# A nanobody against Oenococcus oeni orotidine 5'-phosphate decarboxylase

The binder covers a largely hydrophobic surface on orotidine 5'-phosphate decarboxylase, a HUMPS family protein from Oenococcus oeni. An N-terminal strand offers backbone hydrogen bonds, while a neighbouring helix and loop present aliphatic side chains, with charged residues nearby.

Target sequence, possibly a single domain: MKLQAAIDRRSLQETIELAKKLDPIIDIVEIGTSAIKDFGFAALKNLKSEFHHAEILFDIKTNDEGDYEFKSGYKAGADILTVMGAMDLSTLKKTYQVSQDFHRDMFIDLMAMK

Starting nanobody: EVQLVESGGGLVQPGGSLRLSCAASGSTSGIETMAWYRQAPGKGRELVAGIILETVKAYADSVKGRFTISRDNAKNTLYLQMNSLRPEDTAVYYCAFTTELSLDEDDFDYWGQGTLVTVSS

Structure prediction before any mutation:
């Protein structure tokens, strides 16, 4: 069982500081979709190097351009990326292949599914 | 010195909902983490959800998206809204508080006596 906490809708500095405080406490630190859109991967790319325990999840909710978004997210230090479960099978296959190529994880977001 | 009393448990059908409450009495000064734990028959106690640093909510993967932890404006009552309940959610649910920034069971100083939730068809 893994514990996950999400950080969203805060300044960049607050997001980084809070993520570092959560690192020793929880298993997955999630950077929320709004934070990703506000800051971009470039601003977050060094965060993983500050972690000693938790995995970083970027909740990007990929629904198109999946191979590009997943490559960019993993290169920016994500251990886990998200994809929308309601998208077509070709996007799911592409994102899965990128996760395997990087030896990293993906989660399928089921919120939009039946 | 905090005393915790849970309420809101009961019998519910699969797919149903319950709202658990944890009333805190005494001084909550210095409390950094508040959490719900559960213990199913024959199993160890496991973390369900926590509030850390006053506002950050953490969830176990088995309940994420179905359960919501919250507290009231007076900060003396912790809630767990449980939706889409499943038989495997059957357990005694415990409220716990600590002065540490931790979700490790051993670091929790104050525990309630628990409230039973039974999910059965």
């Amino acid at each position: 069982m893994k514990l996950q906490a999400a950080i969203d809708r805060r300044s960049l500095q607050e997001t980084i500081e809070l993520a570092k405080k959560l690192d020793p406490i929880i298993d997955i630190v999630e950077i929320g979709t709004s934070a990703i859109k506000d800051f971009g991967f470039a601003a977050l790319k060094n965060l993983k190097s500050e972690f000693h325990h938790a995995e970083i999840l970027f909740d990007i909710k990929t629904n198109d351009e999946g191979d590009y978004e997943f490559k960019s997210g993993y290169k920016a230090g994500a251990d886990i990326l998200t994809v929308m479960g309601a998208m077509d099978l070709s996007t799911l296959k592409k994102t899965y292949q990128v996760s395997q190529d990087f030896h990293r994880d993906m989660f399928i977001d089921l919120m939009a599914m039946k | 010195e905090v005393q915790l009393v849970e309420s809101g448990g009961g019998l519910v059908q699969p797919g149903g909902s319950l709202r658990l409450s944890c009333a805190a009495s005494g001084s909550t000064s210095g409390i950094e983490t508040m959490a719900w734990y559960r213990q199913a028959p024959g199993k160890g106690r496991e973390l369900v959800a926590g509030i850390i640093l006053e506002t950050v909510k953490a969830y176990a993967d088995s309940v994420k998206g179905r359960f919501t932890i919250s507290r009231d404006n007076a900060k003396n009552t912790l809630y767990l809204q449980m939706n889409s309940l499943r038989p495997e959610d059957t357990a005694v649910y415990y409220c716990a508080f600590t002065t540490e920034l931790s979700l490790d069971e051993d670091d929790f100083d104050y525990w309630g006596q628990g409230t039973l939730v039974t999910v059965s068809s």

All structures and effects on binding here come from a predictive model's assessment of the interface, and none is measured. Residues are numbered sequentially along each chain, not by an antibody scheme. Each round mutates the parent, meaning the best design so far.

## CDR2 along the helix and strand

Round 1 makes L53Y in CDR2, where leucine rests against target K21 and L22. According to the structural model, binding is about the same, and the parent stays. Tyrosine also reaches target L18 and I25, so the site appears to have room for a ring without rewarding it.

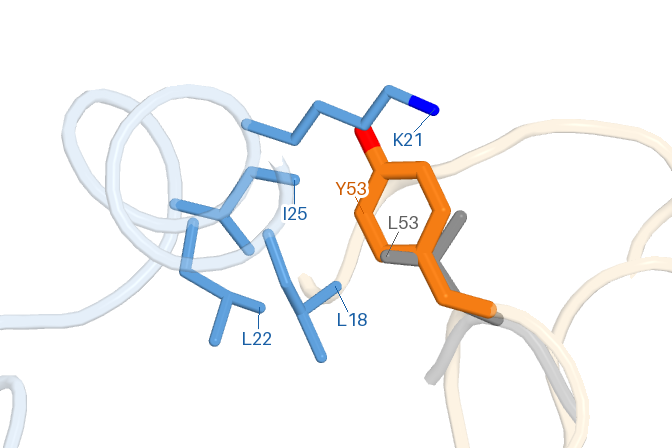
L53Y beside target L18, K21, L22 and I25, with the old side chain gray, the new one orange and target residues blue. Each close-up shows one of several predicted models, with close polar atoms joined by dashes; the text goes by what most predictions agree on, which may be fewer bonds.

Round 2 combines K57R, Y59I and L101E. Binder K57 grazes target Q4, A5 and A6, Y59 shares a backbone hydrogen bond with target Q4, and L101 in CDR3 lies against target I25. Predicted affinity falls far below the parent's, and the set is dropped. The model cannot place this variant reliably. A carboxylate beside hydrophobic I25 is one plausible cost, but the mutations cannot be separated.

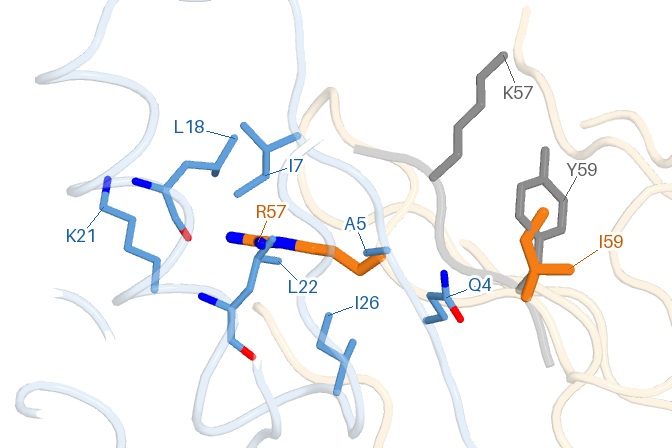
K57R and Y59I, overlaid on the parent's pose, with target Q4, A5, I7, L18, K21, L22 and I26.

Round 3 makes A58N, replacing a methyl group that meets target A5. After this mutation, the binder is expected to bind far more loosely, so alanine stays. No dependable pose emerges. Asparagine is probably too large or too polar for this close approach to the strand.

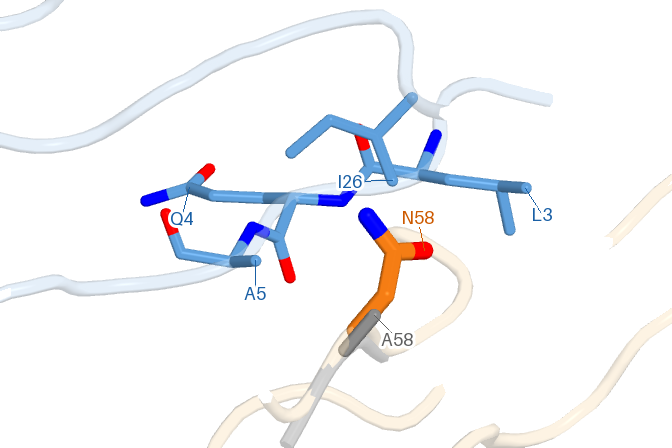
A58N, overlaid on the parent's pose, with target L3, Q4, A5 and I26.

Round 4 pairs I52Y, at a contact with target I25, with K57D, at the light contact with the strand. The computed outcome is a large loss of binding, and neither is kept. With the placement uncertain, contacts cannot show whether the ring or the reversed charge is responsible.

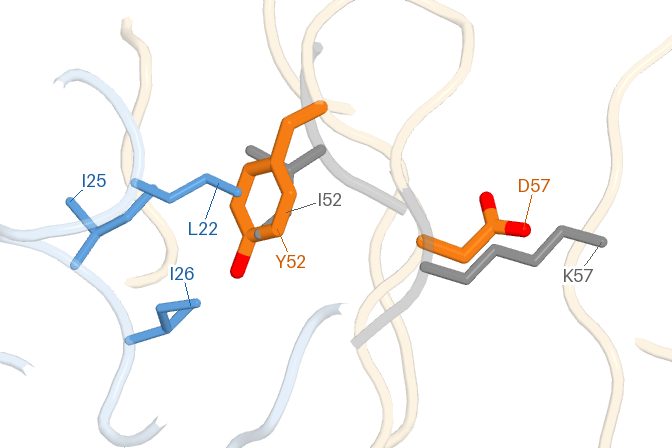
I52Y and K57D with target L22, I25 and I26.

Round 5 changes the same two residues, next to target I25 and the strand, through I52L and K57P. The model predicts increased binding, and this variant becomes the parent. Binder L52 touches target L22 as well as I25, and P57 forms a backbone hydrogen bond with target A6. Proline has no amide hydrogen, so it must accept that bond through its carbonyl. Its ring may hold the backbone in a suitable shape, though leucine could share the credit.

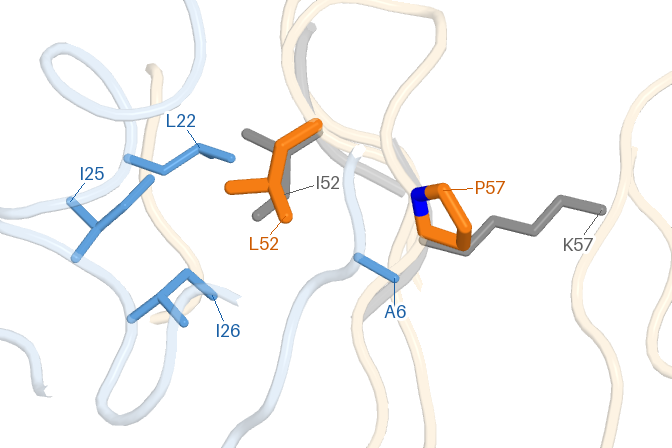
I52L and K57P with target A6, L22, I25 and I26.

## CDR3 and CDR2 around target I25

Round 6 introduces L53I, L101I and S102P. In this parent L53 meets target L18, K21 and L22, while binder L101 leans on target I25 and S102 skims it. Predicted affinity stays near the parent's, and the set is not adopted. Both isoleucines keep their predecessors' partners, as suits conservative swaps. Binder P102 makes no consistent contact, and L52 loses target I25.

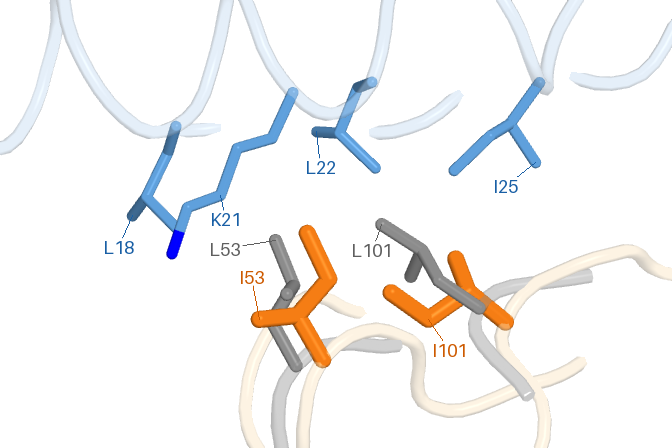
L53I and L101I with target L18, K21, L22 and I25.

Round 7 makes P57R, at the hydrogen bond to target A6, and L103Y, at a contact with target L3. The binder is then expected to bind more loosely, so the parent stands. Tyrosine adds target I26 and binder E46 reaches target M1, but arginine only brushes the strand. Losing the backbone bond or proline's rigidity may outweigh those additions.

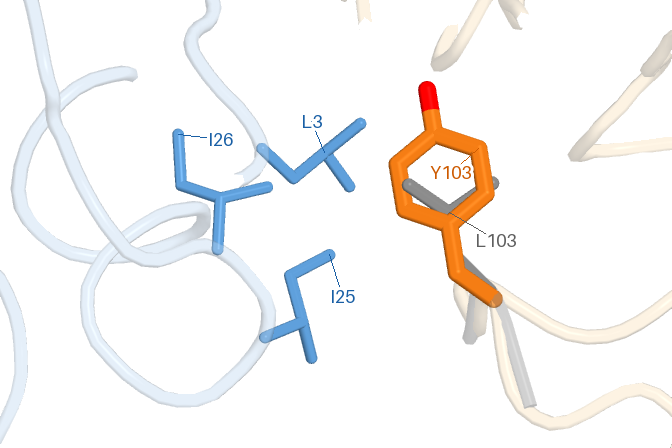
L103Y with target L3, I25 and I26.

Round 8 combines L52Y, L53I and Y59W, whose original residues meet target L22 and I25, the helix, and the backbone of target Q4, respectively. The modelled result is a large loss, and all are discarded. There is no trustworthy pose to inspect. Since L53I is tolerated in round 6, suspicion falls on the two enlarged side chains.

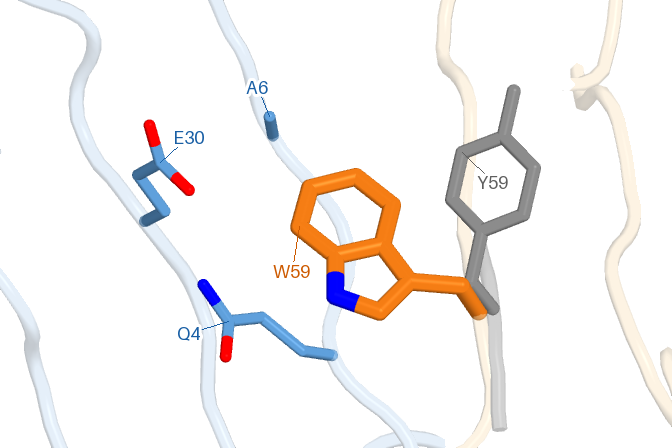
Y59W with target Q4, A6 and E30.

## The rim of the interface

Round 9 makes E54D, shortening a CDR2 side chain with no lasting target contact. According to the model, binding is essentially unaffected, and the parent is unchanged. Aspartate finds no regular partner either.

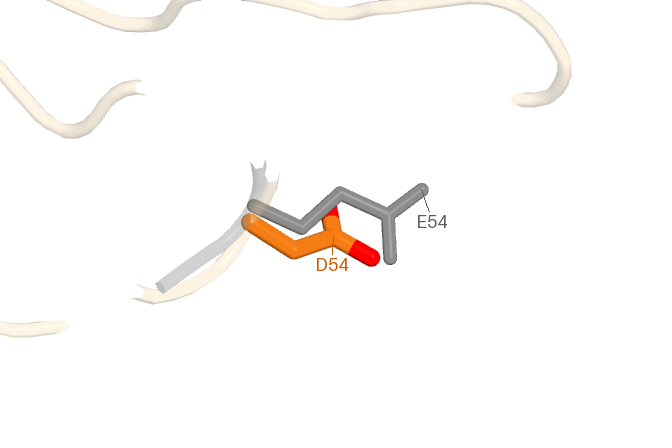
E54D, with no target residue near enough to be drawn.

Round 10 joins E54D, at that unengaged position, with L53I against the helix and L101V against target I25. Predicted affinity improves over the parent, and all three are carried forward. Binder D54 now forms a salt bridge and a backbone hydrogen bond with target R10, despite lying near the like charge of target E14. Binder I53 keeps the helix contacts, while V101 only grazes target I25. Binder T55, V56 and P57 lose their links to target R10, L22 and A6, respectively.

The salt bridge is a plausible source of the gain. E54D alone does not produce it, so it seems to depend on one or both accompanying mutations.

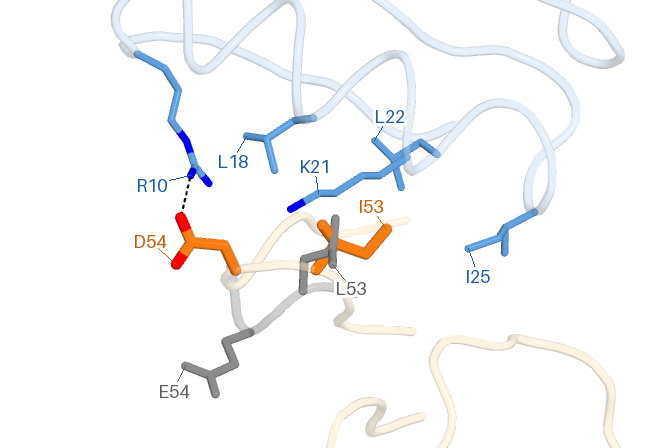
L53I and E54D with target R10, L18, K21, L22 and I25.

Round 11 makes T33I in CDR1, where threonine has no persistent contact with the target. After this mutation, the binder is predicted to bind tighter and becomes the parent. Isoleucine itself only skims target I25. Elsewhere, binder V56 gains target A5 and I7, binder E46 gains target M1, and binder L52 loses target I25. The benefit may therefore be indirect, through the way CDR2 settles against the strand.

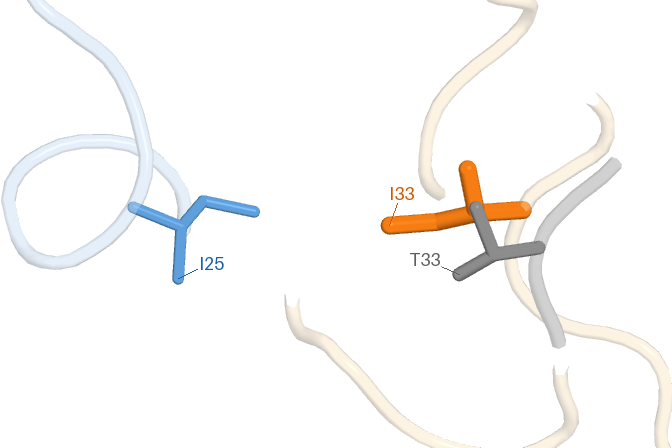
T33I with target I25.

## The hydrophobic face between strand and helix

Round 12 introduces L52Y, V101W and L103I. Binder L52 sits against target L22, V101 lightly touches target K21 and I25, and L103 contacts target I25. The predicted outcome is a large loss of binding, and the parent stays.

All three new residues make broader contact, and tryptophan hydrogen-bonds to the backbone of target K21. However, binder I53 loses target L22, and D54 gives up its links to target R10, which takes a backbone hydrogen bond with binder T55 instead. The rings may displace CDR2.

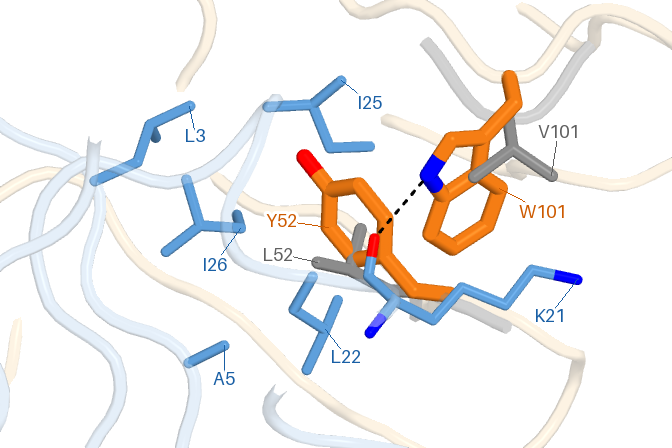
L52Y and V101W with target L3, A5, K21, L22, I25 and I26.

Round 13 makes V56K, Y59H and V101R. Binder V56 nestles among target A5, I7, L18 and L22, Y59 pairs with target Q4, and V101 brushes target K21 and I25. The model predicts greatly decreased binding, and the set is rejected. No reliable pose results, but burying lysine's charge in valine's hydrophobic site is a likely penalty.

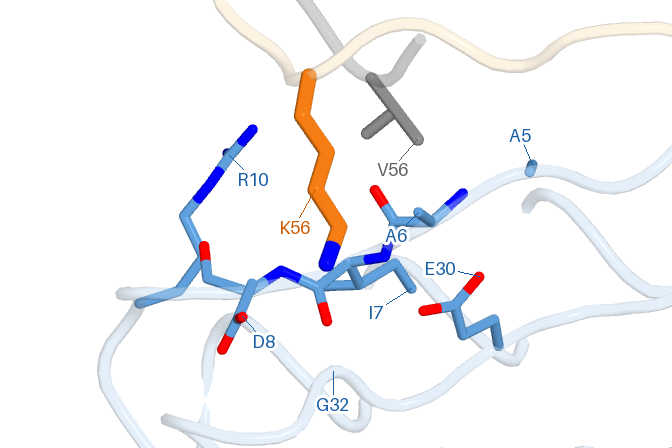
V56K, overlaid on the parent's pose, with target A5, A6, I7, D8, R10, E30 and G32.

Round 14 combines D54S, V56Y and P57L. The parent's residues supply the salt bridge to target R10, the hydrophobic contact between strand and helix, and the backbone bond to target A6, which is present again in this parent. Computed affinity drops sharply, so none is kept. The model settles on no clear placement, and the missing charge, added bulk or freed backbone could each contribute.

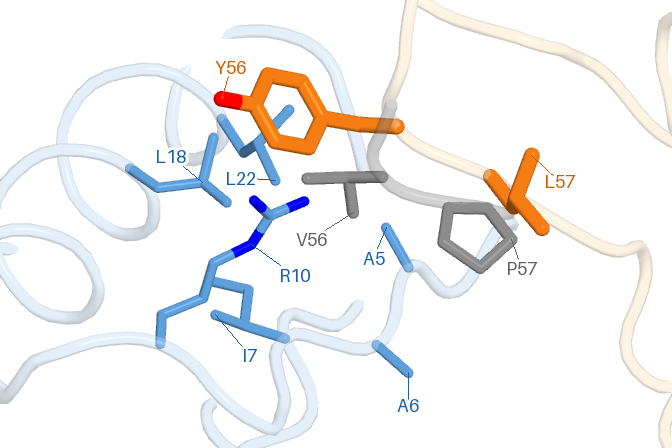
V56Y and P57L with target A5, A6, I7, R10, L18 and L22.

Round 15 makes I53Y at the helix, Y59E at the pairing with target Q4, and L103I at target I25. With these mutations, the binder is expected to bind much more loosely, and the parent remains. Binder E59 keeps the backbone bond, Y53 hydrogen-bonds to the backbone of target K21, and I103 shifts to target L3.

Despite gains that include a salt bridge from binder K64 to target E30, binder D54 loses target R10 and V56 loses target A5. Tyrosine at 53 is tolerated in round 1, so the cost may come from the other mutations or from this parent's different CDR2.

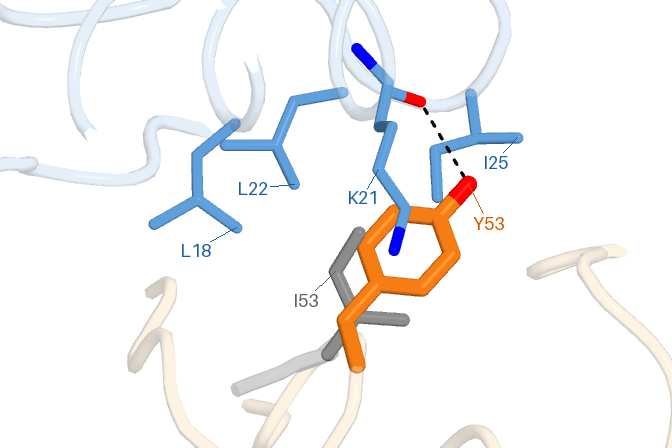
I53Y with target L18, K21, L22 and I25.

Round 16 restores three starting residues through L52I, I53L and P57K, at contacts with target L22, the wider helix and target A6. The computed effect on binding is a large loss, and the reversions are dropped. Binder I52 adds target I26, but L53 retains only target K21, and K57 lacks the backbone bond. Again, binder D54 loses target R10 and V56 loses target A5, suggesting that these CDR2 residues position one another.

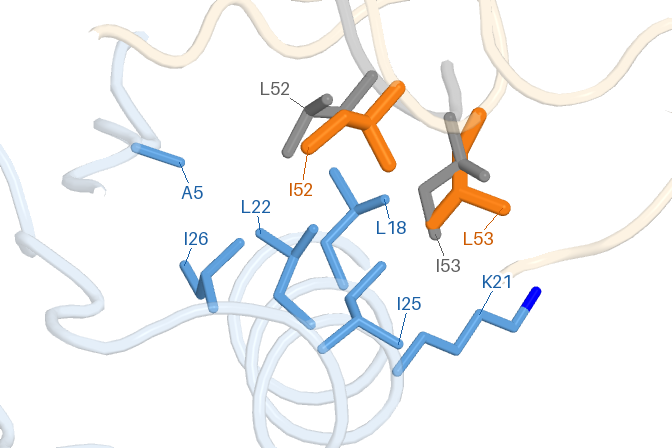
I53L and L52I with target A5, L18, K21, L22, I25 and I26.

## The interface as a whole

The best design comes from round 11 and carries T33I, I52L, L53I, E54D, K57P and L101V. It is predicted to bind far better than the start, with a confidently modelled interface.

Final sequence: EVQLVESGGGLVQPGGSLRLSCAASGSTSGIEIMAWYRQAPGKGRELVAGILIDTVPAYADSVKGRFTISRDNAKNTLYLQMNSLRPEDTAVYYCAFTTEVSLDEDDFDYWGQGTLVTVSS

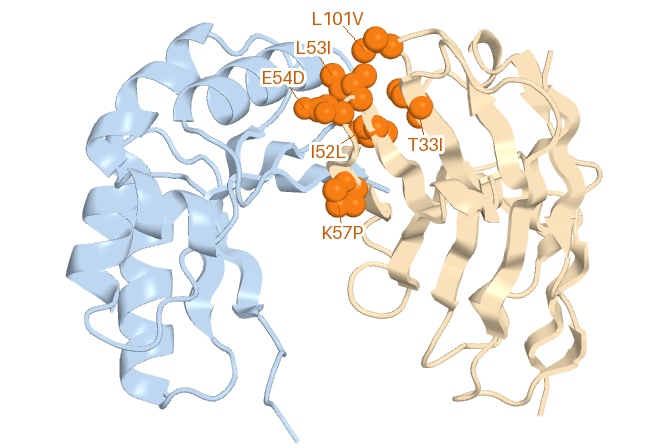
The final complex, with the target pale blue, the binder pale orange and side chains that differ from the start as orange spheres.

The predictions favor a binder that pairs with the target's strand, joining the backbones of binder P57, Y59 and D61 to target A6, Q4 and K2. Framework residues E46, L47, A60 and K64 cover target M1, L3 and Q4. Compact hydrophobic side chains suit the adjoining face: A58 against the strand, V56 between strand and helix, L52 and I53 on the helix, and L103 at target I25. At the rim, the predictions favor binder I33, along with D54 facing target R10 when I53 and V101 accompany it.

They disfavor asparagine at 58, the only loss traced to a single mutation. Every variant that puts tyrosine at 52, places a charge at 101, or replaces binder V56, P57 or Y59 is also predicted to bind worse, though always with other mutations present. On this surface, preserving the fit of CDR2 appears to matter more than adding contacts with larger side chains.